The target is a polyketide cyclase from Pseudonocardiaceae.

Target sequence: MAEVEAIVHVPADRVWAVLSDGWLYSGWVVGATHIREVDSGWPGVGSKIHHSVGSWPLTIEDTTEVTEVEPGRVLQLLARAWPAGDAVVRVELTALGPDRTRVVMKEQARSGPGKLVPQPLRDLLLVRRNRESLARLTALATGREG

Starting binder sequence: SEYEELFKYQKENIDEFLNFAEFVIALALIEGKEEEVKELADKLLKVLENPSDEDFEELHRAAYDYYKRWKNR

Backbone model:
């Protein structure tokens, strides 16, 4: 399991607005591409995003499903791990002030061939990937562009 | 030319490429290719720690070549 965090200088509701908009998913999750469909109940438990996973030359079509939600605070997903298998991804928000939010992102591979990779290397890759996803989420929540 | 376009795209999207490289290592592990696993893992570690353009290119070529051989077997 990998855990990363960041302090984002926006209200927690701004971060939640990004998480609760399923059409933004590919903008912050590393490896998710081409959103084709978002269930109308997103981010309700059981709701799904239908999307591409991976990158050329290997992409697949799959879904990501909400497994737990606490509105404004917690979103947990069963995300398809490219190219096969899945992972549990959890994002937790803590309001630290009117313009400061702690965002914690946790990920644990649940299934797939990636579990065969020796754990020290797998952990390095997970931490790097989650840091990048968190940076992308931060950028979306702040509305800033580079 | 397809390889060159892929390389440019993946260099600009290194985190997505790292997922691909991890998959290729998993394939090599499944196939019992111990020397290839070691070479891929070593190249991957170089990119993760302090990548030069050469380090990225070496990993990319090795991962892509392994994947192509696997896909075409």
């Amino acid at each position: 399991m990998a855990e990363v965090e960041a302090i984002v200088h926006v209200p927690a509701d701004r971060v939640w607005a990004v998480l609760s908009d399923g059409w933004l998913y590919s903008g912050w999750v590393v490896g998710a591409t081409h959103i084709r469909e978002v269930d109308s109940g997103w981010p309700g438990v059981g709701s799904k995003i239908h999307h591409s996973v991976g990158s050329w030359p290997l992409t697949i079509e799959d879904t990501t499903e909400v497994t737990e939600v606490e509105p404004g605070r917690v979103l947990q997903l069963l995300a398809r791990a490219w190219p096969a298998g899945d992972a549990v991804v959890r994002v937790e928000l803590t309001a630290l002030g009117p313009d400061r939010t702690r965002v914690v992102m946790k990920e644990q591979a649940r299934s797939g061939p990636g579990k065969l990779v020796p754990q020290p290397l797998r952990d390095l890759l997970l931490v790097r990937r989650n840091r990048e996803s968190l940076a992308r989420l931060t950028a979306l929540a702040t509305g800033r562009e580079g | 030319s397809e390889y060159e376009e892929l390389f440019k795209y993946q260099k600009e999207n290194i985190d997505e490429f790292l997922n691909f490289a991890e998959f290729v290592i998993a394939l090599a592990l499944i196939e019992g290719k111990e020397e290839e696993v070691k070479e891929l893992a070593d190249k991957l570690l170089k990119v993760l720690e302090n990548p030069s353009d050469e380090d990225f290119e070496e990993l990319h070529r090795a991962a892509y070549d392994y994947y192509k051989r696997w896909k075409n077997r």

Binding was never measured; all structures and outcomes described here are computed predictions.

## Variant 1: E16W

For E16W, the model predicted greatly impaired binding. Glu16, on binder helix 2, had rested against target Val30 and formed a salt bridge with Arg136. Tryptophan cannot supply that charge, a plausible cause, although the variant could not be placed reliably. The starting design remained the baseline.

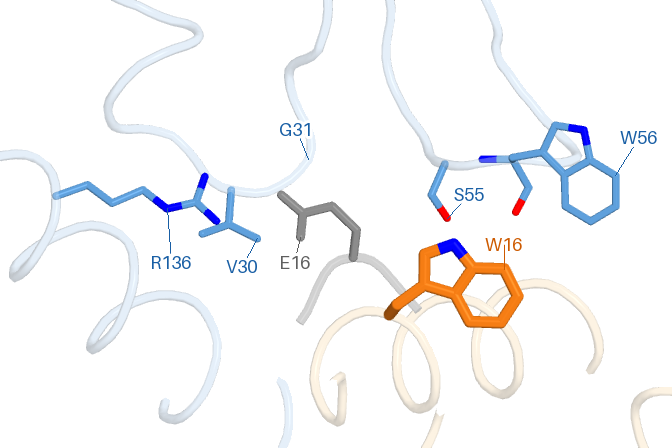
E16W, with the old side chain gray, the new one orange, and target Val30, Ser55 and Arg136 blue. Dashes in these pictures mark polar contacts in a single prediction; the text follows the consensus of the predictions, so the two can differ.

## Variant 2: L29W

L29W was classified as reducing predicted affinity and was dropped. Leu29, on binder helix 2, had touched target Leu116 and Val117. An indole may be too bulky for this hydrophobic patch, but its contacts were uncertain.

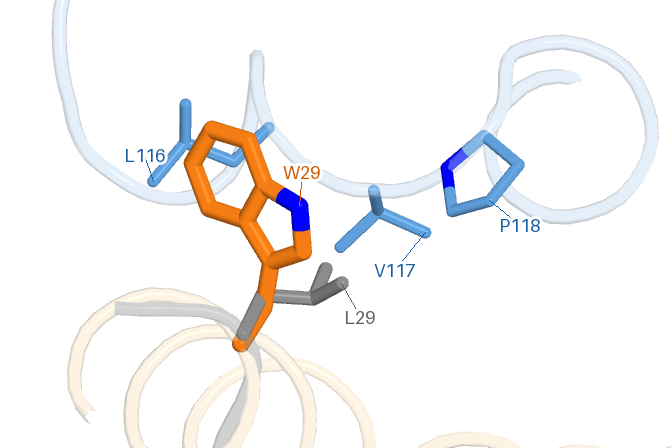
L29W overlaid on the earlier pose, beside target Leu116, Val117 and Pro118.

## Variant 3: D15F+N19F+Y64W

The D15F+N19F+Y64W variant was predicted to engage the target less strongly than the baseline and was discarded. On binder helix 2, it removed Asp15's salt bridge to target Arg128 and Asn19's hydrogen bond to Arg129. Tyr64, on helix 4, had only grazed target Trp56. With no dependable model of the complex, the three effects could not be separated.

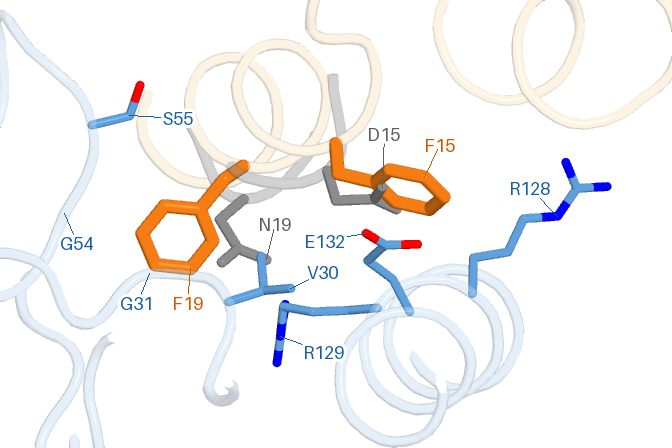
D15F and N19F near target Val30, Arg128, Arg129 and Glu132.

## Variant 4: L6M

With L6M, the modelled complex stayed about as stable, and the baseline stood. Leu6, on binder helix 1, had contacted target Trp56 and Pro57. Methionine kept only Trp56, apparently an adequate hydrophobic contact.

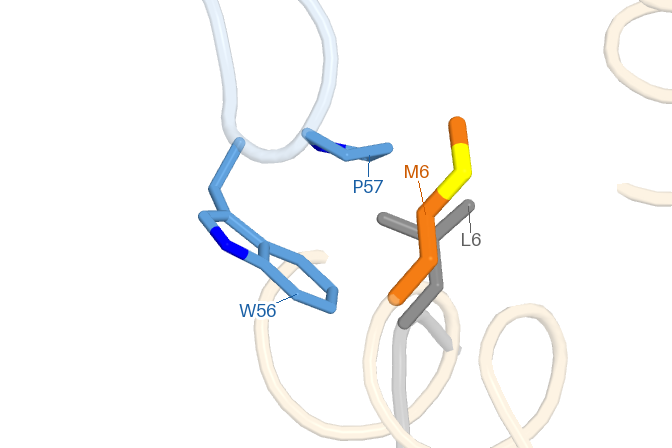
L6M beside target Trp56 and Pro57.

## Variant 5: F23L

For F23L, the model predicted greatly improved binding, making this the baseline. Phe23, on binder helix 2, had met target Leu58, Trp82 and Pro83; leucine exchanged Trp82 for Gly54. Binder Asn19 switched its hydrogen bond from target Arg129 to Ser55, and binder Ala26 reached Pro83. The smaller side chain may have let the helix settle better against the target's loops, even though binder Gln10 lost a hydrogen bond.

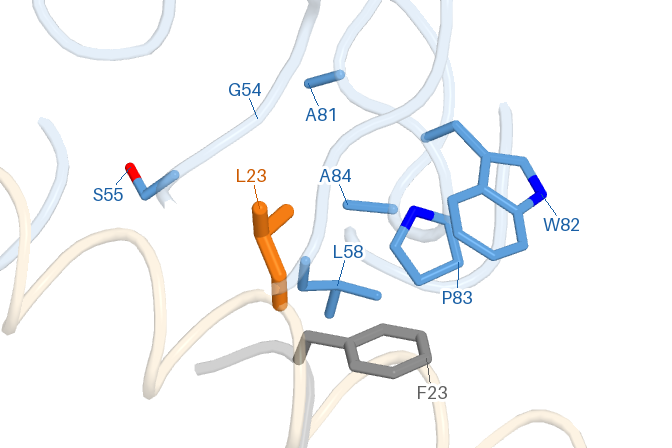
F23L among target Gly54, Leu58, Trp82 and Pro83.

## Variant 6: A26T

A26T was computed to be affinity-reducing and was not kept. On binder helix 2, threonine preserved alanine's contacts with target Pro83 and Ala84 and added Pro113. Those contacts do not explain the loss, though a branched, polar residue may fit poorly here.

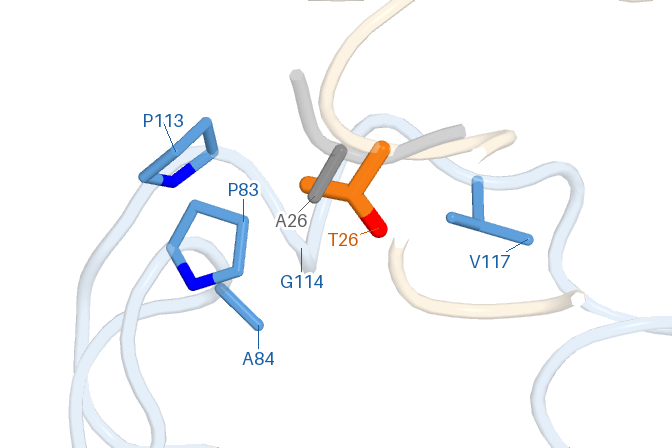
A26T beside target Pro83, Ala84 and Pro113.

## Variant 7: L6I+L18Y

The L6I+L18Y variant was predicted to engage the target about as strongly as the baseline, which was retained. Binder Ile6 still lay against target Trp56 and Pro57, and Tyr18, on helix 2, against target Arg128. Both positions seemed tolerant of a change in shape.

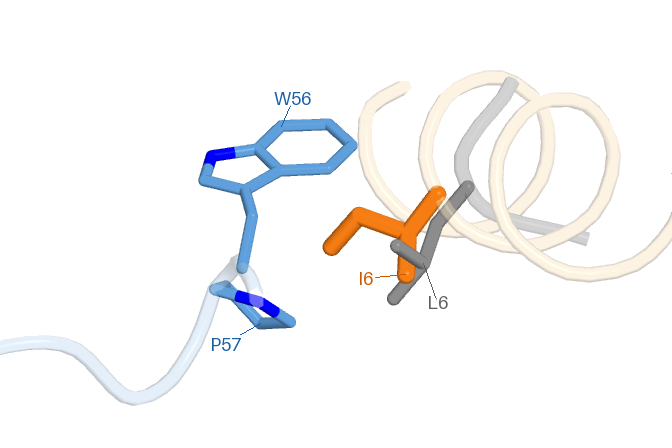
L6I beside target Trp56 and Pro57.

## Variant 8: L23Q+A41M

Owing to L23Q+A41M, the modelled complex strengthened, and both mutations entered the baseline. Binder Gln23 kept leucine's contacts while adding hydrogen bonds to the backbone of target Ser55, Leu58 and Trp82. Loops often leave backbone groups unpaired, and an amide can both donate and accept such bonds. On binder helix 3, Ala41 had scarcely reached target Leu121, whereas methionine covered Val117, Pro118 and Leu121. Either mutation could have contributed.

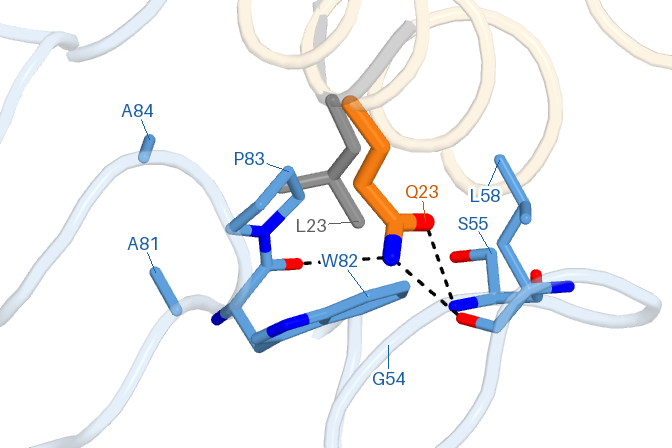
L23Q among target Ser55, Leu58, Trp82 and Pro83.

## Variant 9: Y9L+F20I+E22R

For Y9L+F20I+E22R, the model predicted severely impaired binding, and the set was rejected. Binder Tyr9, on helix 1, had contacted target Trp56. On helix 2, Phe20 had met target Pro57 and Leu58, and Glu22 had paired with Arg129. No reliable pose emerged, but losing two rings and placing a positive charge near arginine could both be costly.

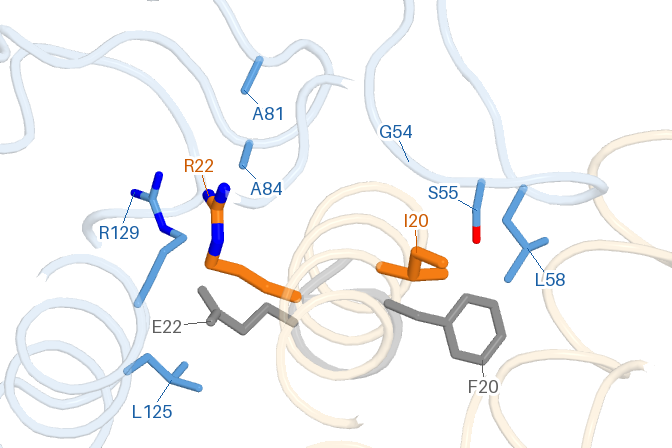
F20I and E22R near target Leu58, Leu125 and Arg129.

## Variant 10: Q23L+H60F

Q23L+H60F was classified as sharply reducing predicted affinity and was dropped. Leucine at binder position 23 forfeited glutamine's backbone hydrogen bonds and its contact with target Pro83. Position 60, on binder helix 4, made no consistent contact before or after. This pointed to the glutamine as important, without isolating its effect.

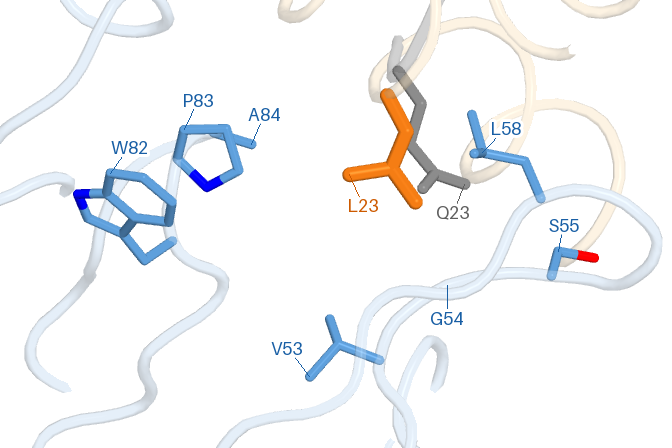
Q23L among target Ser55, Leu58, Trp82 and Pro83.

## Variant 11: D15L

The D15L variant was predicted to engage the target less strongly than the baseline, so Asp15 stayed. This binder residue had paired with target Arg128 while lying near the like-charged Glu132. Leucine touched both but could form no salt bridge, and binder Glu16 also lost its bridge to Arg136. The lost attractions apparently outweighed any relief from repulsion.

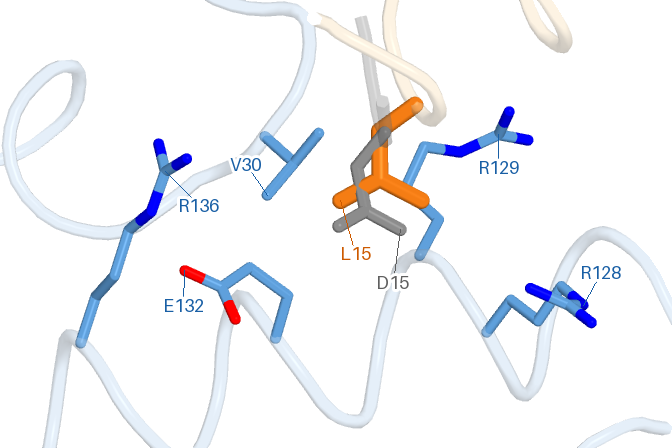
D15L near target Arg128, Glu132 and Arg136.

## Variant 12: L6M+D15F

With L6M+D15F, the modelled complex weakened, and the baseline held. Binder Met6 preserved the contacts with target Trp56 and Pro57, while Phe15 met target Val30, Arg128 and Glu132 without a salt bridge. Since L6M alone had been neutral and D15L harmful, losing the aspartate was the likelier cause.

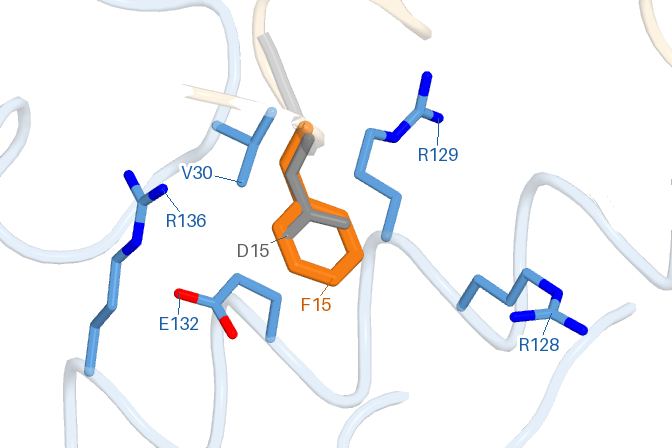
D15F near target Val30, Arg128 and Glu132.

## Variant 13: E22I+L45W+L48I

For E22I+L45W+L48I, the model predicted impaired binding, and none was retained. Binder Ile22 still touched target Leu125 but gave up the salt bridge to Arg129. On binder helix 3, Trp45 turned glancing contacts into packing against target Pro120, Leu121 and Leu124, and Ile48 added Leu124 to Leu125. The extra hydrophobic contact may not have repaid the lost charge pair.

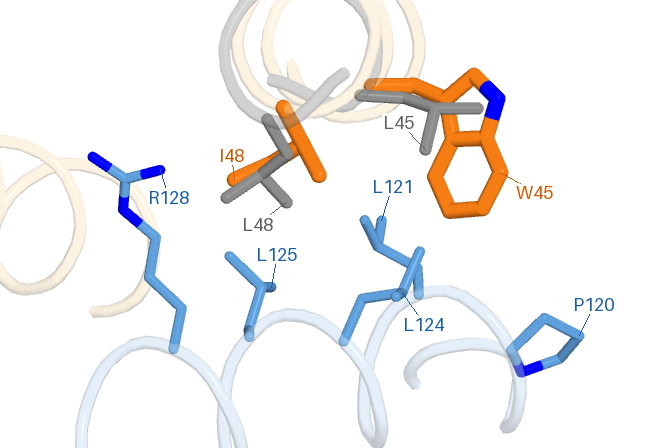
L45W and L48I beside target Pro120, Leu121, Leu124 and Leu125.

## Variant 14: N19I

N19I was computed to be affinity-enhancing and joined the baseline. Binder Asn19 had offered a hydrogen bond to target Ser55; isoleucine instead nestled among Val30, Gly31, Gly54, Ser55 and Arg129. Glycines allow close approach, and filling this space probably outweighed the hydrogen bonds lost here and at binder Glu16.

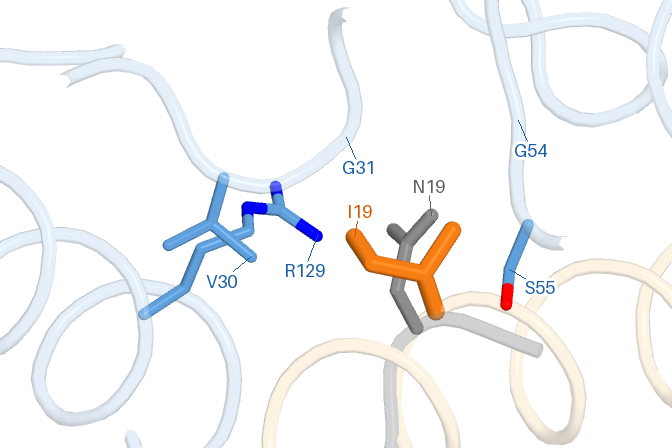
N19I among target Val30, Gly31, Gly54, Ser55 and Arg129.

## Variant 15: I14E+Q23W

The I14E+Q23W variant was predicted to engage the target far less strongly than the baseline and was discarded. On binder helix 2, Glu14 formed a salt bridge with target Arg128, which isoleucine had only brushed. Binder Trp23 reached additional target residues, including Val53 and Ile60, but lacked glutamine's backbone hydrogen bonds. Broader packing seemed a poor substitute for them.

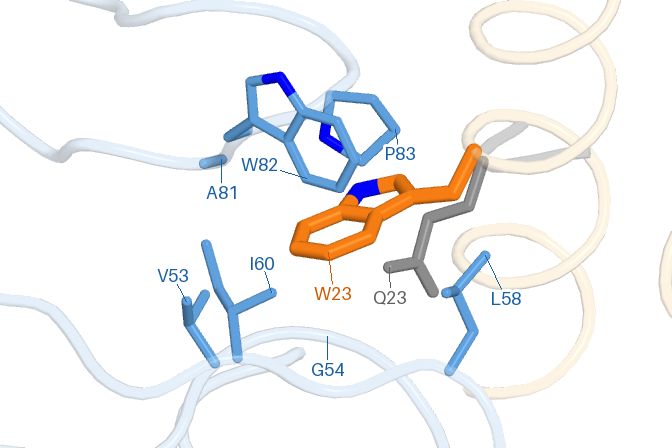
Q23W among target Val53, Leu58, Ile60 and Trp82.

## Variant 16: E16V

Owing to E16V, the modelled complex weakened, so the binder kept Glu16. Valine preserved a backbone hydrogen bond to target Ser55 but lost the salt bridge to Arg136. Together with E16W, this suggested that the negative charge mattered.

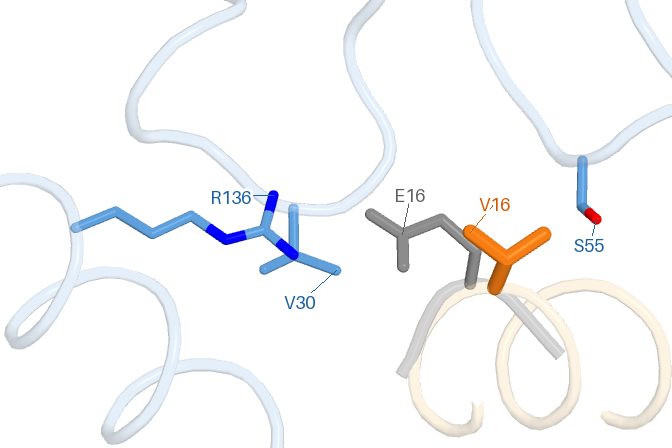
E16V near target Val30, Ser55 and Arg136.

## Variant 17: Q23Y+L48F

For Q23Y+L48F, the model predicted greatly impaired binding, and the pair was rejected. Binder Tyr23 lay against target Leu58, Pro83 and Ala84 without bonding to the backbone, while Phe48 added target Arg128 to leucine's contacts. Every replacement of Gln23 had thus accompanied a large loss, though always alongside another mutation.

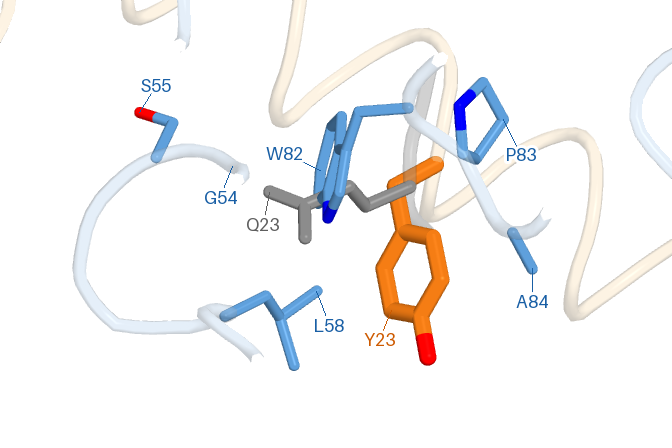
Q23Y among target Ser55, Leu58, Pro83 and Ala84.

## Variant 18: L6M+F20Y+E22D

L6M+F20Y+E22D was classified as enhancing predicted affinity and became the baseline. Binder Met6 kept the contacts with target Trp56 and Pro57, and Tyr20 those with Pro57 and Leu58. The shorter Asp22 still touched target Leu125 but paired with Arg122 instead of Arg129. That switch may have helped, although its effect was not isolated.

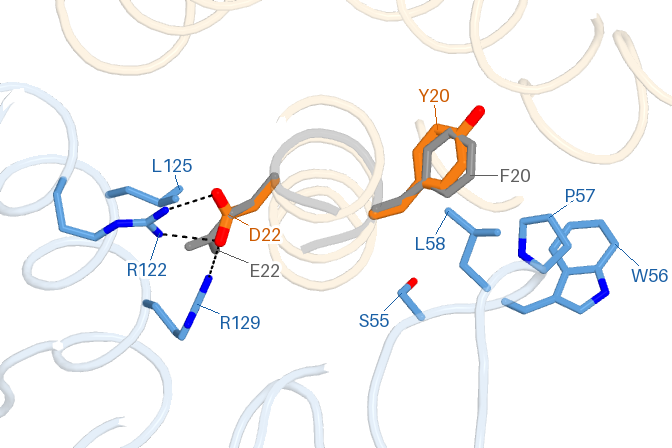
F20Y and E22D near target Pro57, Leu58, Arg122 and Arg129.

## What the target wants from a binder

The best design was variant 18, which carried L6M+N19I+F20Y+E22D+F23Q+A41M relative to the start. It was predicted to bind far better than the starting design, with a confidently modelled interface.

Final sequence: SEYEEMFKYQKENIDEFLIYADQVIALALIEGKEEEVKELMDKLLKVLENPSDEDFEELHRAAYDYYKRWKNR

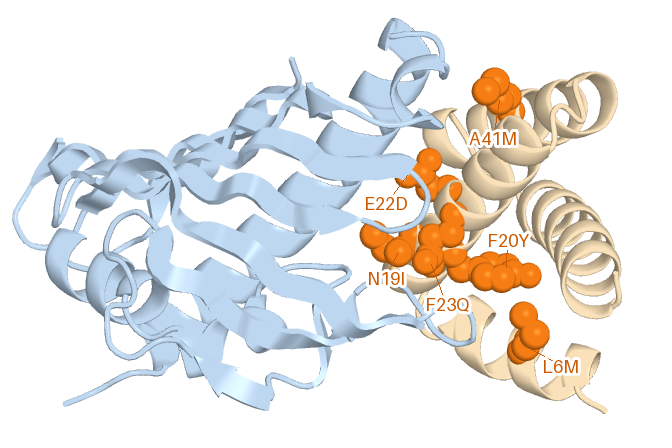
The final complex, with the target pale blue, the binder pale orange and the changed side chains as orange spheres.

The predictions favored an interface built on binder helix 2. At position 23, they preferred glutamine, bonded to the target's loop backbone, over leucine or aromatic rings. They also favored isoleucine at 19 and acidic residues at 15, 16 and 22, facing target Arg128, Arg136 and Arg122, respectively.

Around this core, the preferred designs set hydrophobic or aromatic residues at binder positions 6, 9, 20 and 67 against the target's Trp56–Leu58 loop. Binder Met41 and the leucines of helix 3 covered the target's Val117–Leu125 patch. Position 6 tolerated leucine, isoleucine or methionine.

The predictions argued against trading salt bridges or Gln23's hydrogen bonds for bulk, and against threonine at binder position 26 or tryptophan at 29. Touching more of the target did not by itself improve predicted binding.